# A nanobody against the J domain of DnaJ

The target was the J domain of the chaperone protein DnaJ from Thermoplasma volcanium.

Target sequence: DYYKILGVDRNASEEDIKKAFRELAKKWHPDLHPDNKAEAEEKFKEISEAYEVLSDPEKRRIYDQTG

Starting nanobody, numbered sequentially along the chain: EVQLVESGGGVVQPGGSLRLSCAASGFTSRLRYDYWYRQAAGIERELIASIFKNDLTIYVDSVKGRFTISRDNSENTMYLQMNSLRAEDTGLYYCARIQLYRSPGNPGTLEMVKYWGQGTLVTVSS

All structures and effects on binding described here were computed, and none has been tested experimentally.

## Charged and aliphatic contacts of CDR2 and CDR3

The first variant changed R to K at position 102 in the binder's CDR3, where arginine formed a salt bridge with target E49. Predicted binding was essentially unchanged, and the starting design was retained. Lysine found no steady partner, suggesting that the bridge contributed little.

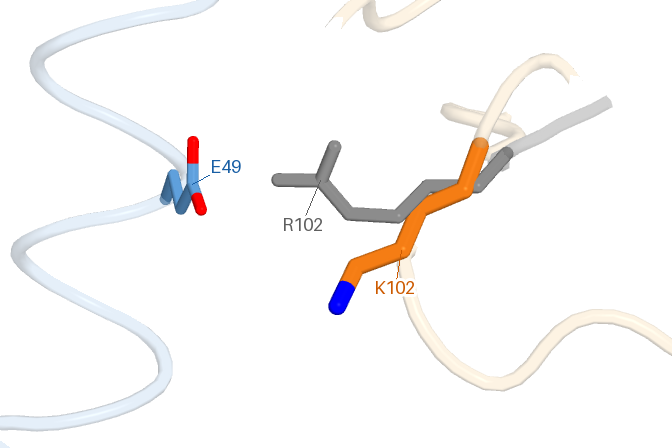
R to K at position 102 near target E49, with the old side chain in gray, the new one in orange and the target in blue. Dashes in these pictures mark polar contacts in a single prediction; the text goes by what most predictions agree on, which may be fewer bonds.

The next variant combined L to V at position 56 in CDR2 with L to Y at position 100 in CDR3. The first leucine lay against target K18 and R22, while the second only grazed target K45 and S48. The pair ranked level with the start and was set aside. Valine preserved both contacts and tyrosine met target S48, but binder M112 lost target F44. The substitutions may have been neutral or may have offset each other.

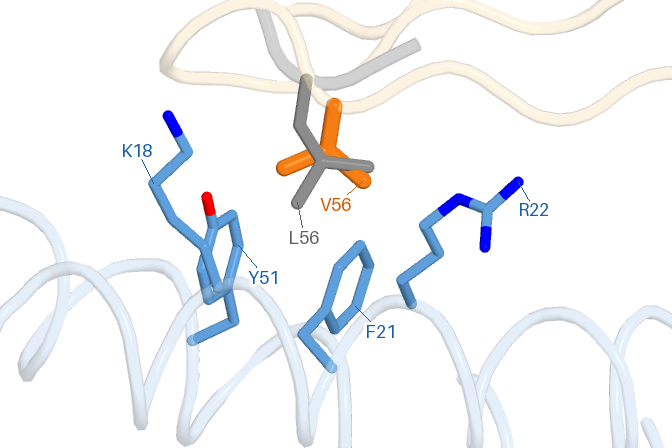
L to V at position 56, with target K18, F21, R22 and Y51.

Changing K to A at position 114 in CDR3 replaced the salt-bridge partner of target D31. There was no appreciable predicted gain or loss, so lysine stayed. Alanine made no lasting contact. Exposed ion pairs often yield little because water solvates the separate charges well, which may have applied here.

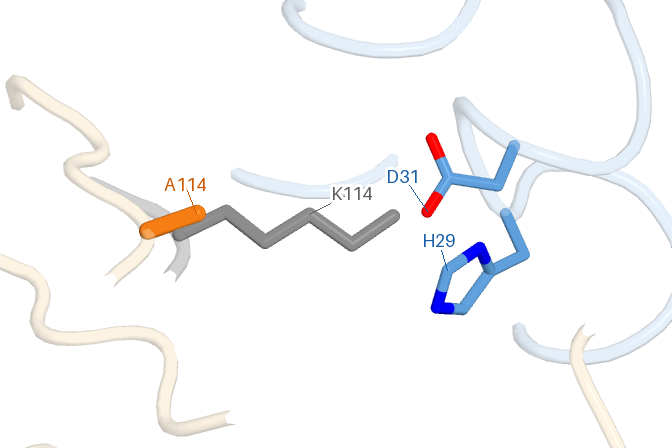
K to A at position 114, with target H29 and D31.

In CDR2, I to E at position 58 altered a side chain resting on target R22 and K26. This variant ranked about the same as the start and was not adopted. Glutamate kept both contacts and added a salt bridge to target K26, but the backbone hydrogen bond between binder T57 and target R22 disappeared, perhaps cancelling any benefit.

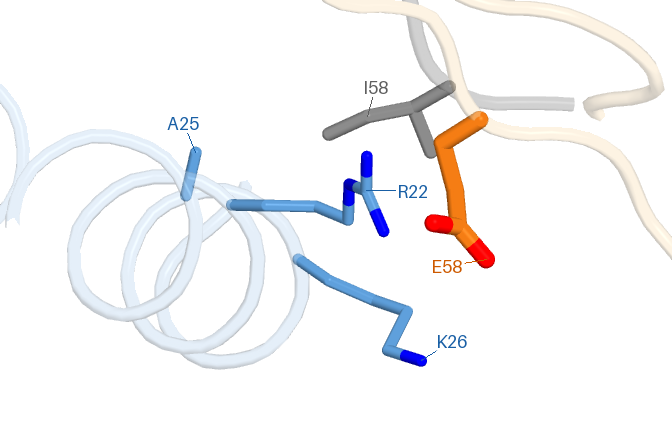
I to E at position 58, with target R22, A25 and K26.

## The target surface from E41 to S55

In CDR1, L to F at position 31 replaced a leucine that touched target E52. Predicted binding improved, making this the best design so far. Phenylalanine touched the same residue and gained no new partner, so the contacts alone did not explain the result. Its broad ring may have covered the helix surface more effectively.

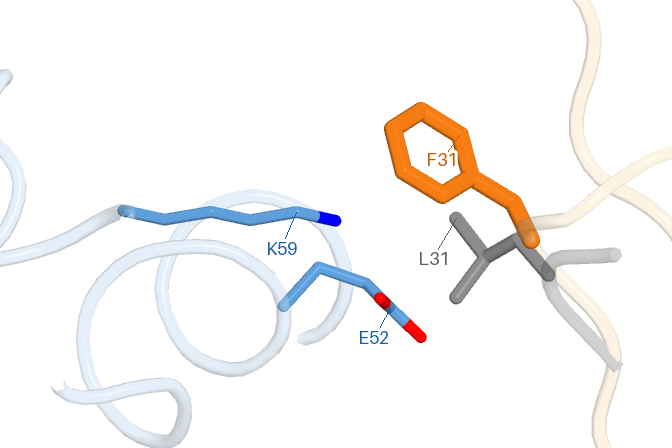
L to F at position 31, with target E52 and K59.

On that background, M to F at position 112 changed a CDR3 residue spanning target E41, F44 and K45. The variant ranked lower, and methionine was kept. The ring lay against target K45 and S48 instead, and binder L110 lost both its packing and its backbone hydrogen bond with target K45. Flexible methionine probably fitted where a rigid ring disturbed the loop.

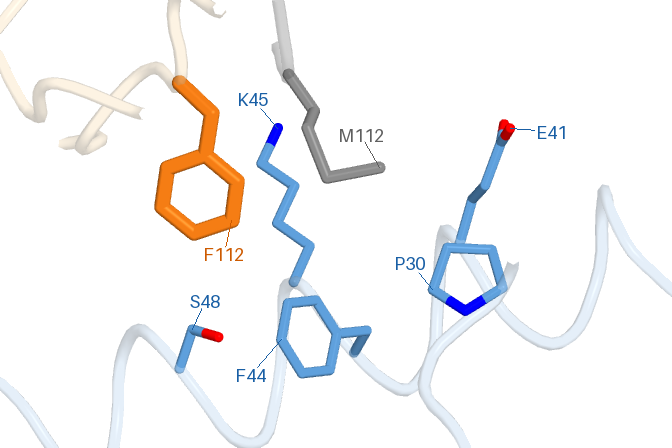
M to F at position 112, with target E41, F44, K45 and S48.

Another variant joined N to K at position 54 with L to F at position 100. The CDR2 asparagine made backbone-mediated hydrogen bonds with target K18 and S55, and the leucine scarcely reached target K45 and S48. The result was a predicted gain, and both substitutions were carried forward. Lysine kept the bond to target K18 and rested against S55. Binder F100 settled onto target K45 and S48, while binder F31 extended its contacts to target S48 and E49. Fuller coverage of the helix was a plausible cause, although this variant could not separate the two substitutions.

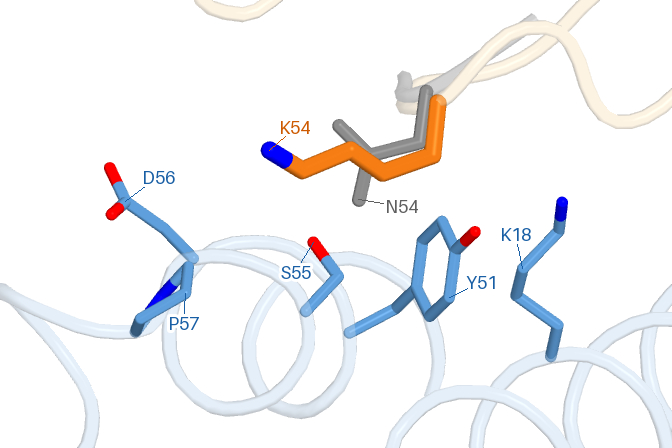
N to K at position 54, with target K18, Y51 and S55.

## CDR1 and the patch around target S48

Substituting F to H at position 31 changed the ring that now covered target S48, E49 and E52. Predicted binding was reduced relative to the best design so far. Histidine hydrogen-bonded to the backbone of target S48 and still touched E52, but lost E49. The new bond apparently did not compensate for a smaller, more polar ring.

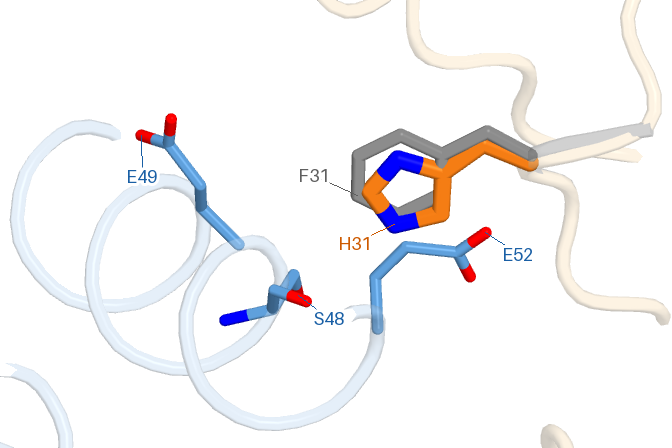
F to H at position 31, with target S48, E49 and E52.

F to K at position 31 replaced the same ring, beside target E49 and E52, with a positive charge. This variant ranked far lower. Lysine only brushed target E52 and formed no salt bridge, suggesting that this acidic patch favored surface coverage over an opposite charge.

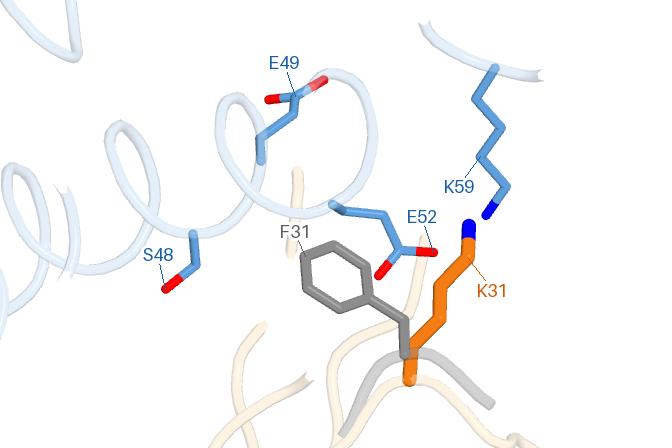
F to K at position 31, with target S48, E49, E52 and K59.

Y to F at position 33 removed the hydroxyl from a tyrosine that contacted target F21, F44 and S48 and hydrogen-bonded to S48. Predicted binding held steady, and the substitution was not taken up. Phenylalanine touched the same residues without the hydrogen bond, so the hydroxyl appeared dispensable.

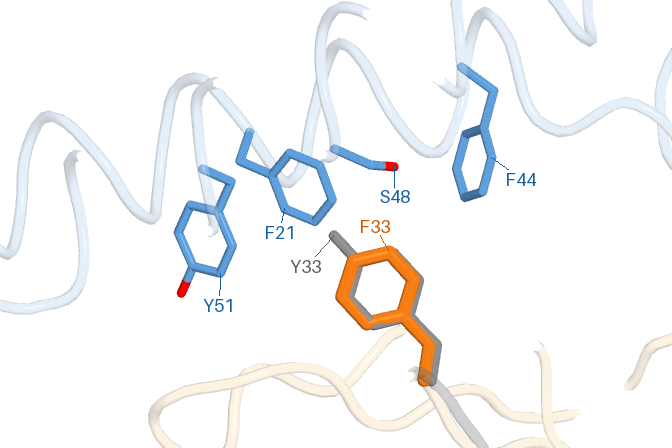
Y to F at position 33, with target F21, F44, S48 and Y51.

With F to V at position 31, a branched aliphatic side chain replaced the ring over target S48, E49 and E52. A large predicted loss followed, and phenylalanine remained. Valine reached only target E52. Hydrophobicity alone seemed insufficient without the length and flat face of the ring.

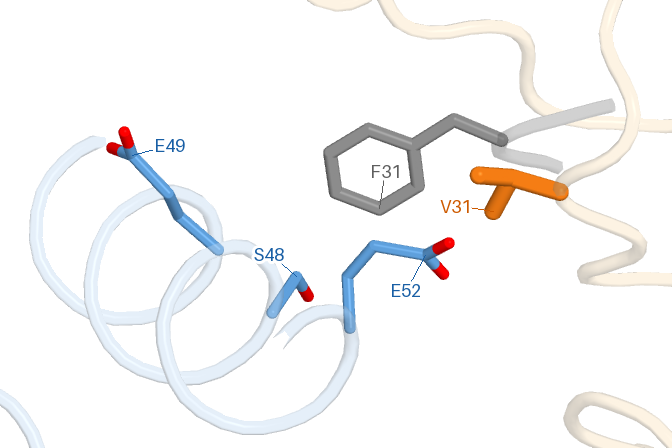
F to V at position 31, with target S48, E49 and E52.

F to K at position 31 was then paired with F to L at position 52. The first ring covered target S48, E49 and E52, and the second, in CDR2, met target F21 and F44. The variant was expected to be a weaker binder than the best design so far and was dropped. Lysine again made only glancing contact, and leucine retained target F21 alone. The loss was smaller than with lysine by itself, a difference the contacts did not explain.

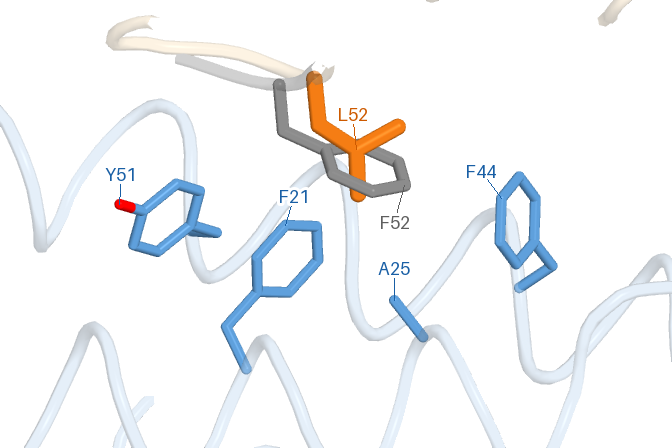
F to L at position 52, with target F21, A25, F44 and Y51.

## The helices bearing target F21 and F44

F to Q at position 100 exchanged the ring on target K45 and S48 for an amide. The variant ranked lower, so phenylalanine stayed. Glutamine had no stable contact, and binder F31 and M112 lost target E49 and E41, respectively. The ring probably covered the hydrocarbon part of target K45 while supporting its neighbors.

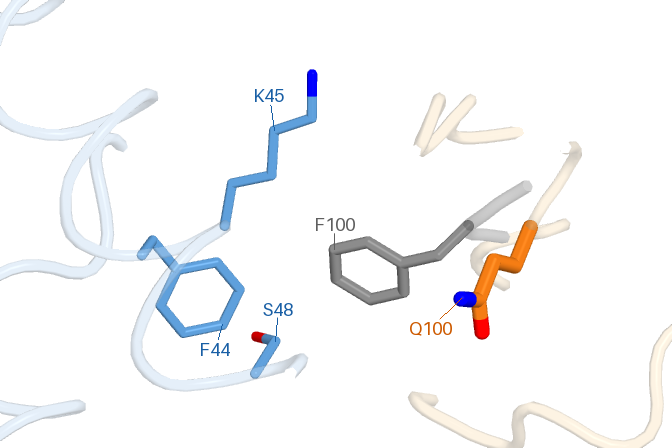
F to Q at position 100, with target F44, K45 and S48.

L to W at position 56 came together with L to W at position 110. The former leucine contacted target K18 and R22, and the latter lay against target K45, with a backbone hydrogen bond to it. Predicted binding was greatly reduced, and neither substitution was kept. The binder could not be placed reliably on the target, leaving the new contacts unknown. One or both tryptophans may have been too bulky.

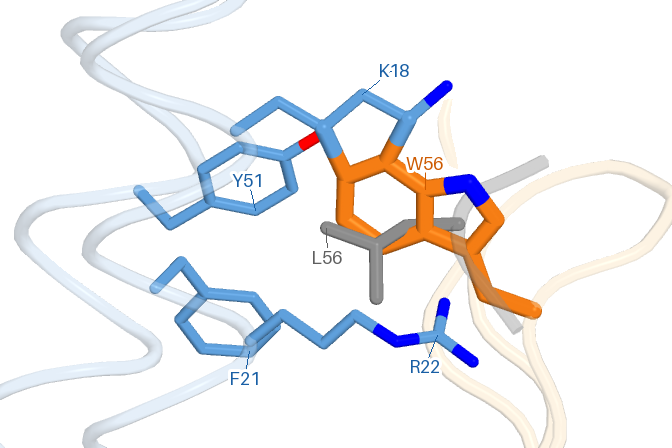
L to W at position 56, with target K18, F21, R22 and Y51.

Y to N at position 33 put a small amide in place of the ring touching target F21, F44 and S48. This variant ranked higher and became the best design so far. Asparagine only skimmed target F44 and S48, while binder L110 gained contact with target E49. That contact had also appeared with phenylalanine at position 33, without benefit, so the contacts offered no clear explanation. A smaller residue may have let the surrounding loops settle more comfortably.

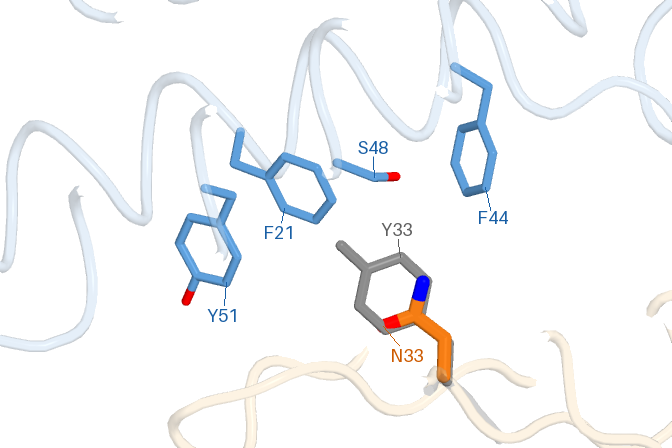
Y to N at position 33, with target F21, F44, S48 and Y51.

K to I at position 53 was combined with M to H at position 112. The CDR2 lysine lay along target Y51 and made a backbone hydrogen bond to it, while methionine spanned target E41, F44 and K45. The pair brought a large predicted loss and was discarded. Isoleucine preserved the interactions with target Y51 and added E52, whereas histidine hardly reached target K45. Losing the methionine packing was the likelier cause, though it was not isolated.

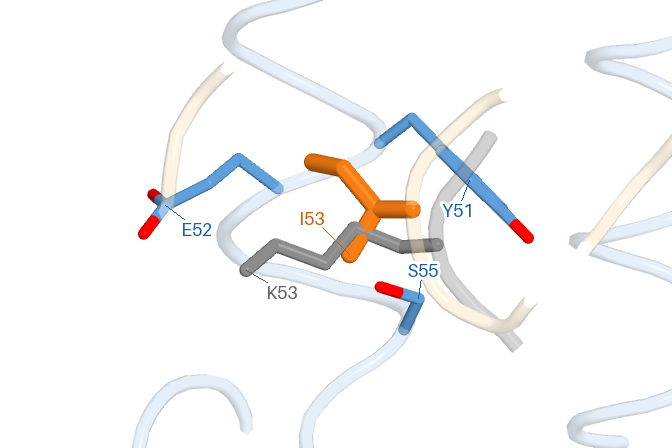
K to I at position 53, with target Y51, E52 and S55.

L to Q at position 56 placed a polar side chain where leucine met target K18 and R22. The variant was expected to be a much weaker binder, and leucine was retained. Glutamine kept both contacts and hydrogen-bonded to the backbone of target K18, but binder K54 lost its own bond to that residue. The hydrocarbon stems of these basic target residues probably preferred a compact nonpolar partner, consistent with the earlier tolerance of valine.

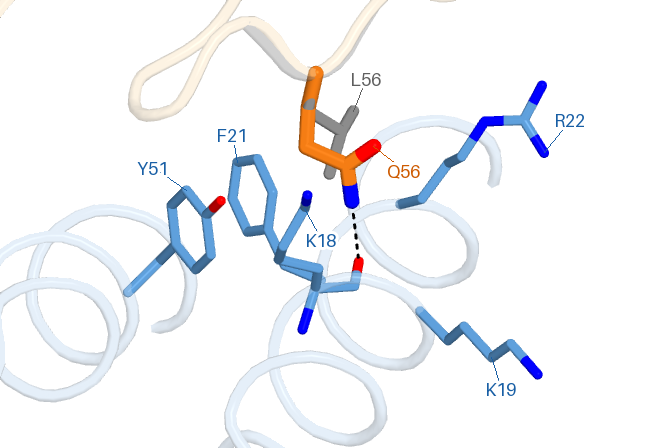
L to Q at position 56, with target K18, K19, F21 and R22.

## The interface as a whole

The best design overall carried L to F at position 31, Y to N at position 33, N to K at position 54 and L to F at position 100. It ranked far higher than the start, and its interface was modeled with confidence.

Final sequence: EVQLVESGGGVVQPGGSLRLSCAASGFTSRFRNDYWYRQAAGIERELIASIFKKDLTIYVDSVKGRFTISRDNSENTMYLQMNSLRAEDTGLYYCARIQFYRSPGNPGTLEMVKYWGQGTLVTVSS

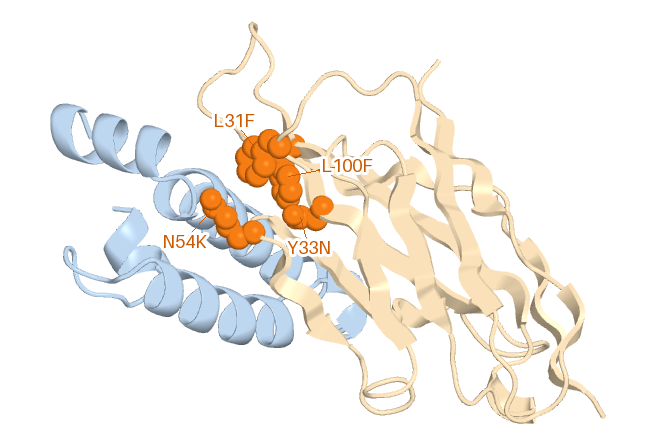
The final complex, with the target in pale blue, the binder in pale orange and side chains that differ from the start as orange spheres.

The predictions favored nonpolar coverage of this highly charged target. Phenylalanines at binder positions 31 and 100 covered the target stretch from F44 to E52, with flexible M112 and L110 of the binder alongside. A compact aliphatic residue at position 56 suited target K18 and R22, and binder F52 met target F21 and F44. Position 33 did better with small, polar asparagine than with either aromatic residue, while the contribution of binder K54 was never isolated.

Salt bridges gained or lost at binder positions 58, 102 and 114 made little predicted difference. The choices the predictions disfavored were smaller or charged side chains at position 31, glutamine at 56 or 100, rings in place of methionine at 112, and tryptophans at 56 and 110 together.